The target was an acyl carrier protein from Hyphomicrobiales.

Target sequence: MQASFDSDRVLRWIVVYLAVISGEDSDTIDPDMPLSHFDLDSVDAVEMALQFETTFDRQIGAEFFLAANATVRGLAELIIANAAAHAD

Starting antibody Fv, numbered sequentially along each chain: VH: QVQLVQSGGGVVQPRRSLRLSCAASGFLSSLEQYHWVRQAPGKGLEWVAVIGVHNSKTYYADSVKGRFTVSRDNSKNTLYLQMNSLRAEDTSVYYCARFHPTIGEDEVAYDLGATWGQGTLVTVSS VL: QPVLTQPPSASGSPGQRVTISCSGSSSNIGGDDVNWYQQLPGTAPKLLIYSYDKRPSGVPDRFSGSKSGTSASLAISGLQSEDEAVYYCAALDRSPGRSLVFGGGTKLTVL

Predicted structure:
Amino acid sequence: MQASFDSDRVLRWIVVYLAVISGEDSDTIDPDMPLSHFDLDSVDAVEMALQFETTFDRQIGAEFFLAANATVRGLAELIIANAAAHAD
Amino acid sequence: QVQLVQSGGGVVQPRRSLRLSCAASGFLSSLEQYHWVRQAPGKGLEWVAVIGVHNSKTYYADSVKGRFTVSRDNSKNTLYLQMNSLRAEDTSVYYCARFHPTIGEDEVAYDLGATWGQGTLVTVSS
Amino acid sequence: QPVLTQPPSASGSPGQRVTISCSGSSSNIGGDDVNWYQQLPGTAPKLLIYSYDKRPSGVPDRFSGSKSGTSASLAISGLQSEDEAVYYCAALDRSPGRSLVFGGGTKLTVL
């Protein structure tokens, strides 16, 4: 069963992913903290993009997960905006 | 498939130290957590410690806290358990185990726990 | 002391069905991260069930898992002599100071 593709669902997925790699509970992840807090590198970003594709059945550029100036919430919004711009 | 090969066991006197190694045969993923689990002779499995690959965050069982330290060396794809101030009750076969969480459709992480090293015996004896 | 409670032993005749229980709390079994391991003498534990009811590739479908509240169960149907082993339940525990907890193990004897 494929997850729905909307901003809230994508945000929660990102929060869970970041909690897993950080060894934290997901409820301790503030969606408004900067993505740079998590120190994702290019290998992390590629792996995250592959897992994203599996979950949402959509390809995504790994560079989205290296958007150091975005918050976690902002990343989810960028992903949804990109998908809307490239709909179909 | 990642394989785990352990080394570093042996016989050691109380209050001495020993370092166990767990070599992974492949790239360590950021999602992975590596656990140390021990089994005293004739007894059950007891969790010892965990280290996350991404940020090297560690947690320890109360029975070893302050005495044991987990670490990793990315250049060698190797995990270590440094055991200090050893006691007779630390005598066990020590396993390292790879846990690779999968992020599911319901946003809940879960763990496969499918890969274990072969085990190494540590005997603490006077 | 093990955090999860298992019966220390179980037995069955070839072809029969045996169940092994595992009791915990809301902070461990109450989650979905429940595993079962088989341990043959002198070997490392082998994963039989993960996520309380899922089988990894290569594990026969006569092994099955289930969960209700804070209790989990391993069922072995069509019991065979090679199933004689010690079985451990394990769970991720979200209480402070713990991350993985085990049952005490159940020694299964095939009669």

All structures and binding outcomes here were computed predictions, not experimental measurements.

## Heavy Q33R

Following heavy Q33R, the complex was predicted to be far less stable. Heavy Gln33, in CDR-H1, had only grazed target Val20 and Gly23. The mutant could not be placed reliably on the target, so no new contacts explained the loss. The starting design remained the parent.

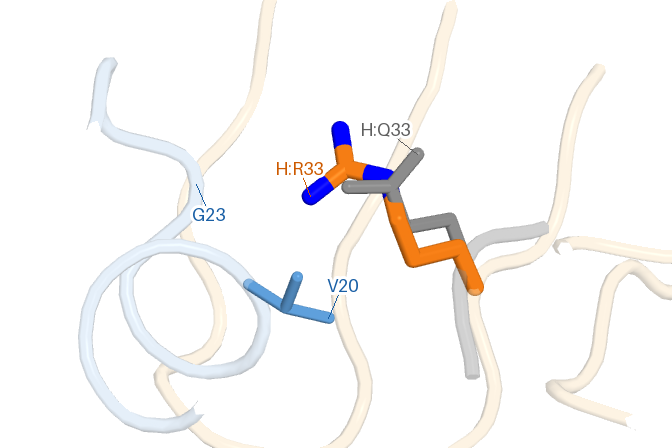
Heavy Q33R laid onto the parent's pose, with the old side chain gray, the new one orange, and target Val20 and Gly23 blue. Each close-up shows one of several predicted models, with close polar atoms joined by dashes; the text goes by what most predictions agree on, which may be fewer bonds.

## Heavy G52L/I103V

According to the prediction, heavy G52L/I103V made the antibody better at holding the target. In CDR-H2, Leu52 brushed target Ile21, Ser22 and Gly23, where glycine had made no steady contact. In CDR-H3, Val103 kept isoleucine's packing against target Trp13, Val16 and Tyr17, though not Val20, and gained backbone hydrogen bonds to target Trp13, Gln51 and Thr55.

Heavy Val108 now rested on target Val20, and heavy Glu105 took over the salt bridge to target Arg9 from heavy Glu107. The smaller valine may have let the loop settle closer, but neither substitution was tested alone. This mutant became the parent.

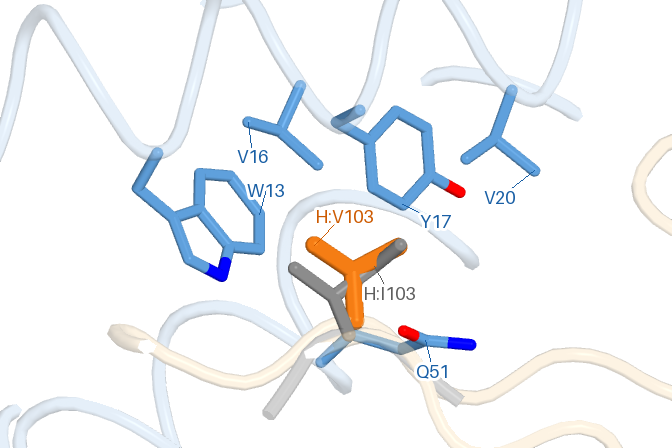
Heavy I103V with target Trp13, Val16, Tyr17, Val20 and Gln51.

## Light G31R

Light G31R was evaluated for its effect on binding, and the prediction was roughly neutral. In CDR-L1, arginine formed a salt bridge with target Asp27, where glycine had no lasting contact. The cost of desolvating and ordering a flexible side chain may have offset the attraction. The parent was kept.

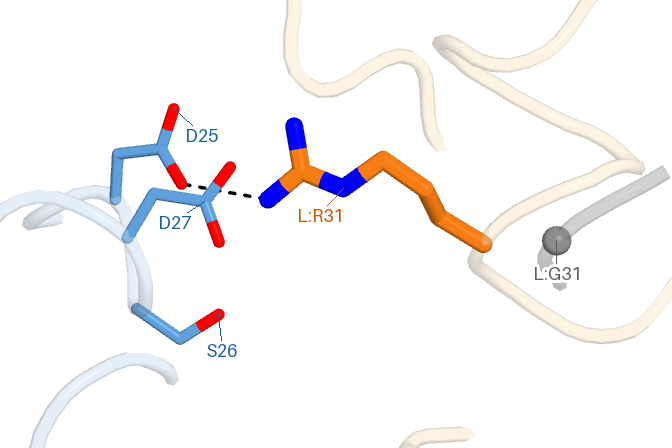
Light G31R with target Asp25, Ser26 and Asp27.

## Light R98W

Following light R98W, the antibody was expected to bind about as tightly as the parent. In CDR-L3, Arg98 had skimmed target Ala19, Gly23 and Glu24, while tryptophan skimmed only Gly23. Neither side chain appeared to contribute much, and arginine stayed.

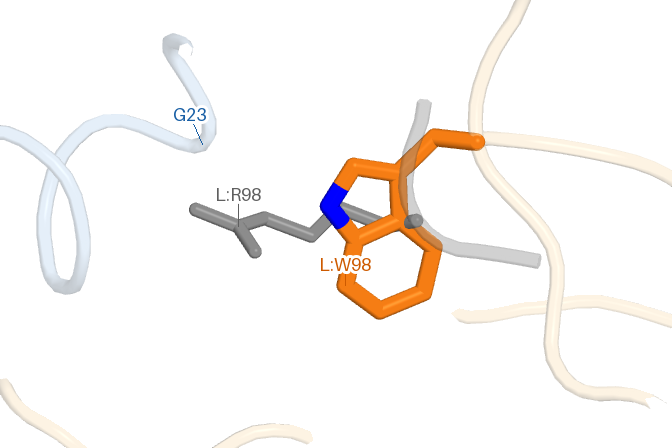
Light R98W near target Gly23, with the parent laid onto the mutant's pose.

## Heavy S29D

The antibody was changed by heavy S29D, and predicted binding was impaired. Ser29, in CDR-H1, had lightly touched target Glu47. Aspartate pressed against that glutamate, and the two negative charges probably repelled each other. The substitution was dropped.

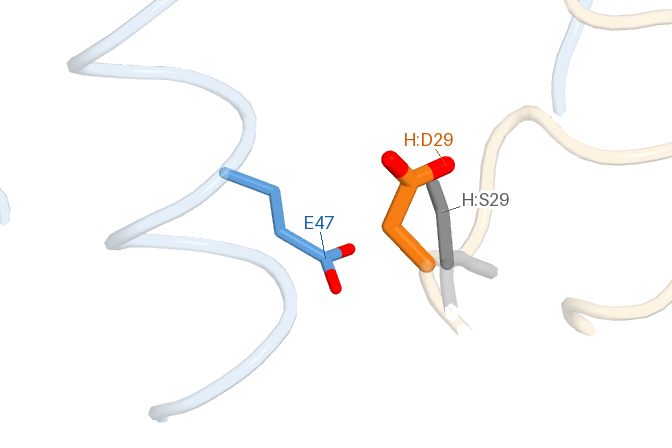
Heavy S29D with target Glu47.

## Heavy K57S

When binding was modelled for heavy K57S, the mutant bound less strongly than the parent. In CDR-H2, Lys57 had grazed target Ser22 and Gly23, and serine reached only Ser22. These faint contacts explained little, although lysine's charge may have suited nearby target Glu24, its salt-bridge partner in the starting design. Lysine was retained.

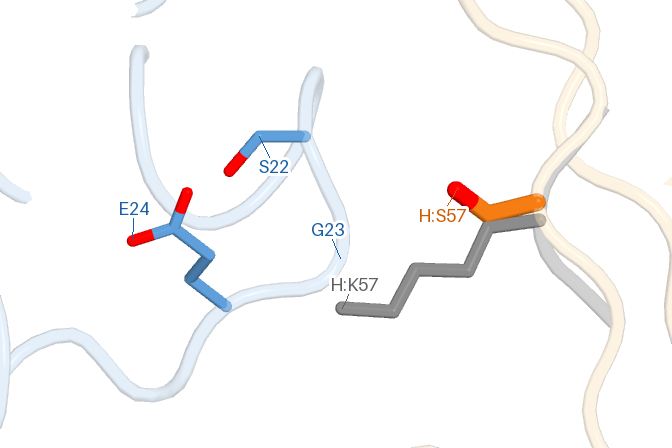
Heavy K57S with target Ser22, Gly23 and Glu24.

## Heavy T102N/E105R

Following heavy T102N/E105R, the computed complex was far less stable. In CDR-H3, Thr102 had brushed target Gln51, while Glu105 had packed against target Ala3 and Arg9 and formed a salt bridge with the latter. Reversing that charge plausibly caused repulsion, but the mutant had no dependable structure and the two effects could not be separated. Both substitutions were discarded.

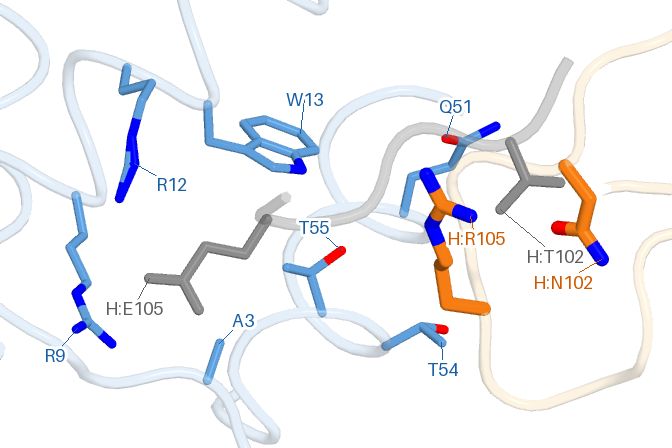
Heavy T102N/E105R laid onto the parent's pose, with target Ala3, Arg9, Arg12 and Gln51.

## Heavy Q33R on the G52L/I103V parent

According to the prediction, heavy Q33R now made the antibody better at holding the target. Where glutamine had merely grazed target Val20, arginine donated a hydrogen bond to its backbone.

The same substitution had fared far worse in the starting design. The intervening G52L/I103V pair may have shifted the interface enough to accommodate arginine, showing why a substitution can merit retesting in a new background. The triple mutant became the parent.

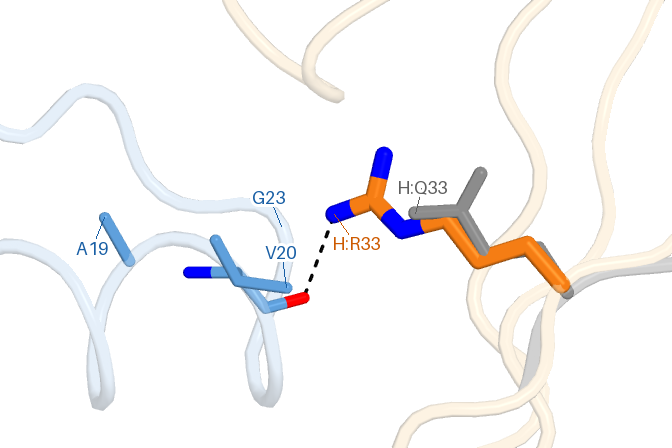
Heavy Q33R with target Ala19, Val20 and Gly23.

## Heavy G104T

Heavy G104T was evaluated for binding, and the computed verdict was unfavorable. Both residues made only glancing contact with target Trp13 and Thr55, and heavy Glu107 gained packing against target Val16, so contacts did not explain the loss. CDR-H3 may have needed glycine's backbone freedom. Glycine stayed.

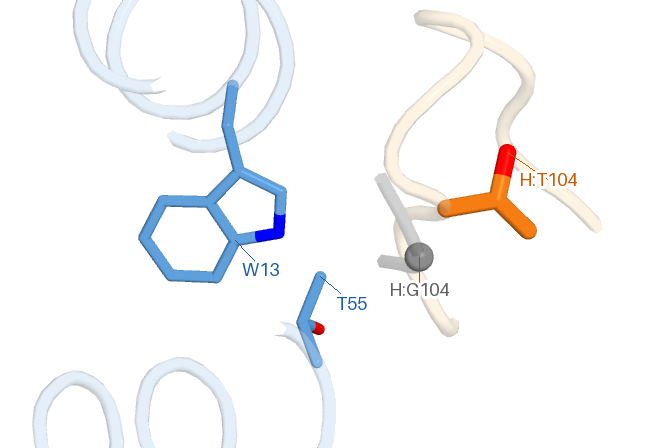
Heavy G104T with target Trp13 and Thr55.

## Heavy R33K/Y59W

Following heavy R33K/Y59W, the antibody was expected to bind far less tightly. Two hydrogen bonds to the target backbone disappeared: heavy Lys33 only brushed Val20, and Trp59 in CDR-H2 lay against Gly23 without replacing tyrosine's bond. The salt bridge to target Arg9 also moved from heavy Glu105 to Glu107. Either missing bond could have mattered, and the pair was rejected.

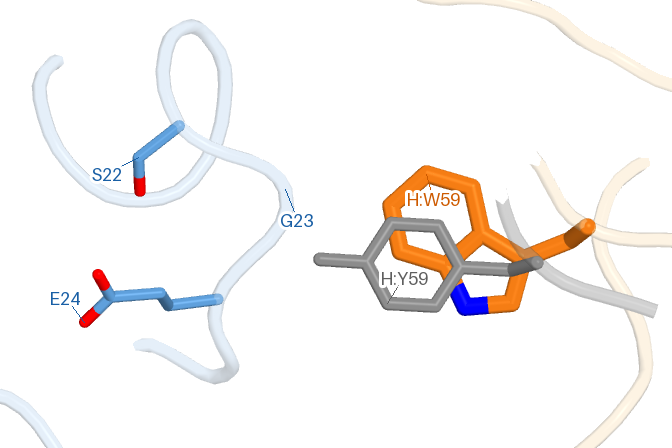
Heavy Y59W with target Ser22, Gly23 and Glu24.

## Heavy F99K/G104T

The antibody was changed by heavy F99K/G104T, and a large predicted impairment followed. In CDR-H3, position 99 made no steady target contact either way, and Thr104 again skimmed target Trp13 and Thr55. Heavy Phe27 gained packing against target Val43. Since G104T alone had cost less, lysine probably added harm, perhaps by disturbing the base of the loop. The parent was unchanged.

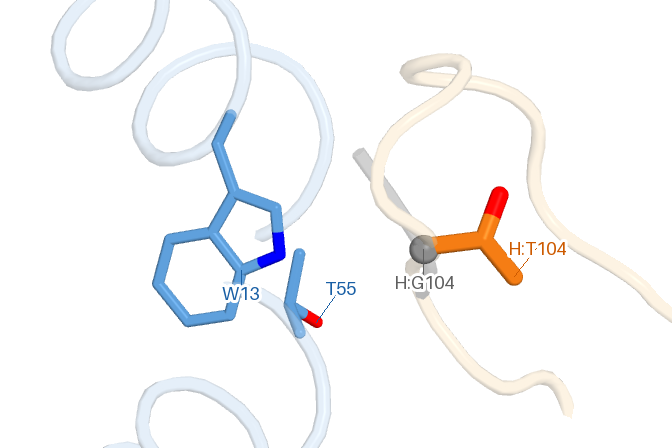
Heavy G104T in the double mutant, with target Trp13 and Thr55.

## Heavy H54L/V103Q

When binding was modelled for heavy H54L/V103Q, the mutant bound far less strongly than the parent and had no reliable placement. His54, in CDR-H2, had packed against target Ile21 and Leu40 and hydrogen-bonded to target Asp44 and the Phe38 backbone. Leucine's side chain could not supply those bonds, while heavy Gln103 put a polar group where valine had met a hydrophobic patch. Either could have been responsible, and neither was kept.

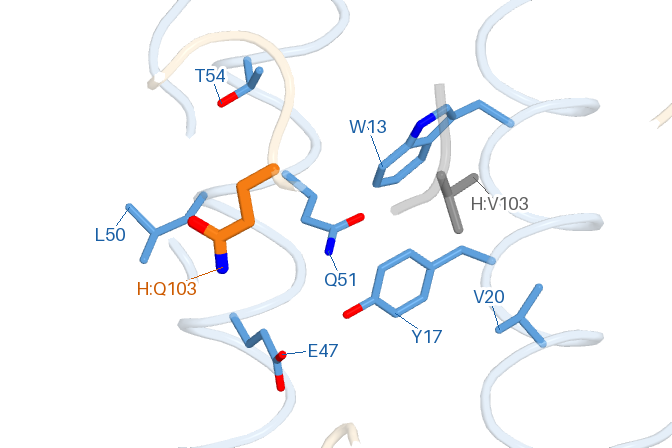
Heavy V103Q laid onto the parent's pose, with target Trp13, Tyr17, Val20 and Gln51.

## Heavy S29D/L52A

Following heavy S29D/L52A, the predicted complex was far less stable, and its geometry was uncertain. In this parent, heavy Ser29 had hydrogen-bonded to target Glu47, and heavy Leu52 had rested against target Ser22. Aspartate probably brought back the earlier repulsion, and alanine may have removed useful packing, though its share was not isolated. The mutant was set aside.

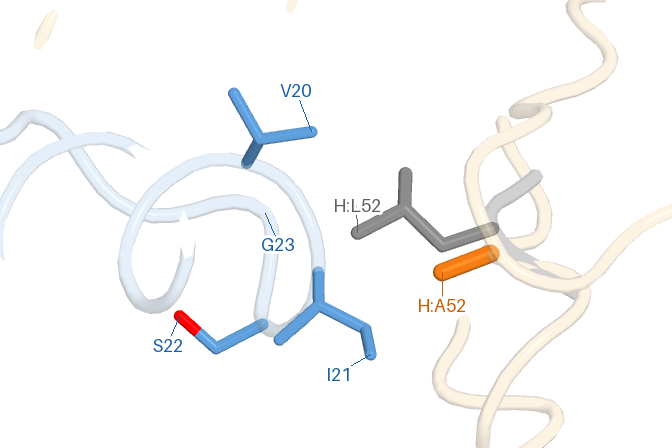
Heavy L52A with target Val20, Ile21, Ser22 and Gly23.

## Heavy S30K

According to the prediction, heavy S30K made the antibody worse at holding the target. Ser30, in CDR-H1, had packed against target Ile21 and hydrogen-bonded to Asp44 and, through its own backbone, Glu47. Lysine traded these for salt bridges with target Asp41 and Asp44 and packing against Val43 and Asp44, while heavy Pro101 gained a backbone bond to target Gln51. Serine's compact fit apparently outweighed charge pairing, and it was retained.

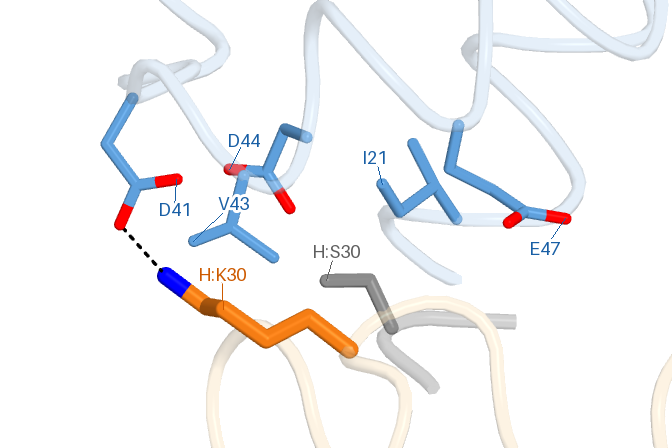
Heavy S30K with target Ile21, Asp41, Val43, Asp44 and Glu47.

## Heavy R33M

Heavy R33M was evaluated for binding, and the prediction was strongly unfavorable. Methionine, long but unable to donate a side-chain hydrogen bond, only grazed target Val20. Losing arginine's bond to that backbone likely outweighed new packing between heavy Glu105 and target Ala3. Arginine stayed.

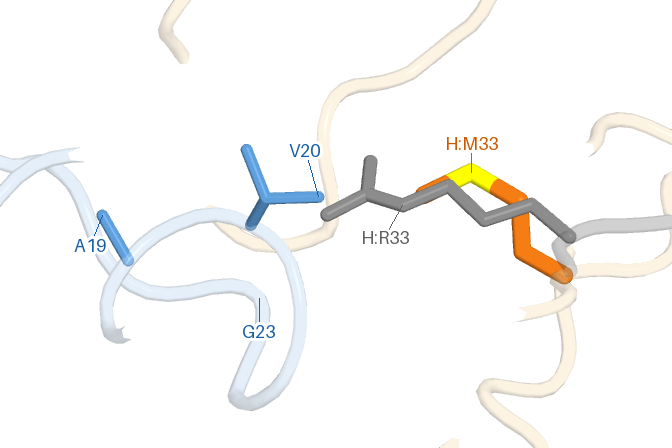
Heavy R33M with target Ala19, Val20 and Gly23.

## Heavy R33L

Following heavy R33L, the antibody was expected to bind far less tightly. Leucine made no steady target contact, and heavy Leu31 lost its packing against target Glu47, although heavy Glu105 again reached target Ala3. Together with glutamine, lysine and methionine, this suggested that the site needed arginine's combination of reach and hydrogen bonding. The parent was kept.

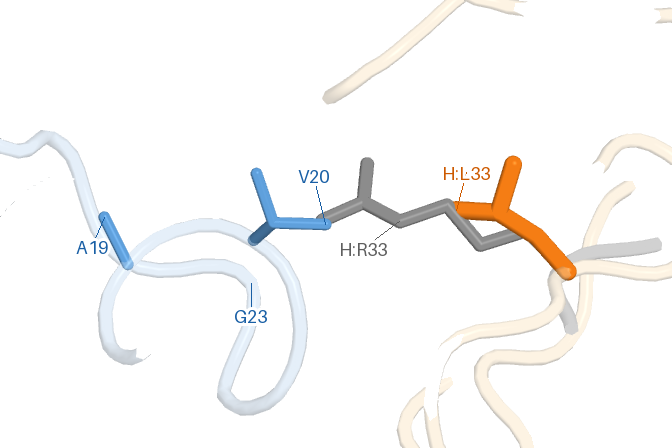
Heavy R33L with target Ala19, Val20 and Gly23.

## Heavy S30L

The antibody was changed by heavy S30L, and computed binding fell sharply. Leucine lay against target Val43 and Asp44 but lost serine's hydrogen bonds, while heavy Glu105 gained contact with target Ala3. Unlike lysine, leucine offered the acidic patch no polar partner, which may explain the larger loss. It was not carried forward.

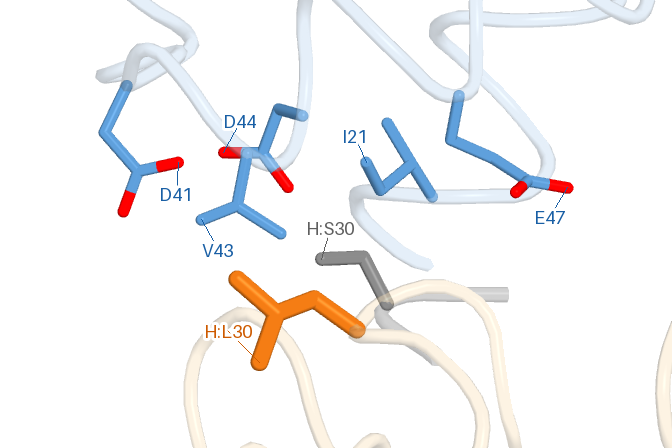
Heavy S30L with target Ile21, Asp41, Val43, Asp44 and Glu47.

## Heavy V108F

When binding was modelled for heavy V108F, the mutant bound less strongly than the parent. Val108, in CDR-H3, had packed against target Val20, whereas phenylalanine found no lasting contact. The salt bridge between heavy Glu105 and target Arg9 also vanished, suggesting that the bulky ring displaced the loop. Valine was retained.

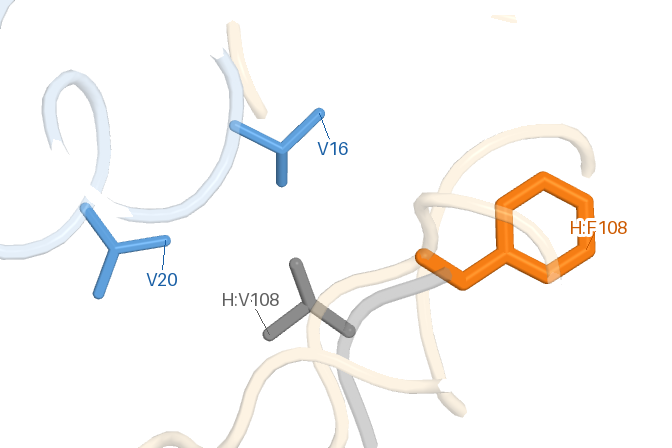
Heavy V108F with target Val16 and Val20.

## The final design and what the target wanted

The best design carried heavy Q33R/G52L/I103V and an unchanged light chain. It was predicted to bind far better than the start, with moderate confidence in the modelled interface.

Final sequence: VH: QVQLVQSGGGVVQPRRSLRLSCAASGFLSSLERYHWVRQAPGKGLEWVAVILVHNSKTYYADSVKGRFTVSRDNSKNTLYLQMNSLRAEDTSVYYCARFHPTVGEDEVAYDLGATWGQGTLVTVSS VL: QPVLTQPPSASGSPGQRVTISCSGSSSNIGGDDVNWYQQLPGTAPKLLIYSYDKRPSGVPDRFSGSKSGTSASLAISGLQSEDEAVYYCAALDRSPGRSLVFGGGTKLTVL

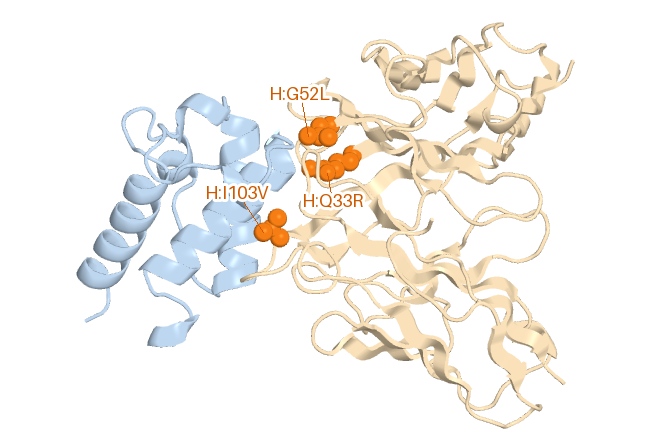
The final complex, with the target pale blue, the antibody pale orange and the side chains of heavy Q33R/G52L/I103V as orange spheres.

The predictions favored an interface carried by the heavy chain, with modest hydrophobic side chains covering target Trp13, Val16, Tyr17, Val20 and Ile21. Heavy Leu31, Pro101, Val103 and Val108 filled that role. Heavy Arg33, Asn55 and Tyr59 hydrogen-bonded to the target backbone at Val20, Ser22 and Gly23, with arginine favored only once G52L/I103V was present.

Near target Asp44 and Glu47, the predictions favored small polar serines at heavy 29 and 30, alongside hydrogen-bonding heavy His54. They also favored keeping acidic heavy Glu105 opposite target Arg9, lysine at heavy 57 and glycine at heavy 104. They disfavored an acid at heavy 29, larger side chains at heavy 30 and 108, and hydrophobic replacements for heavy Arg33. An added salt bridge was not enough to improve predicted binding, and preserving close packing and hydrogen bonds appeared to matter more.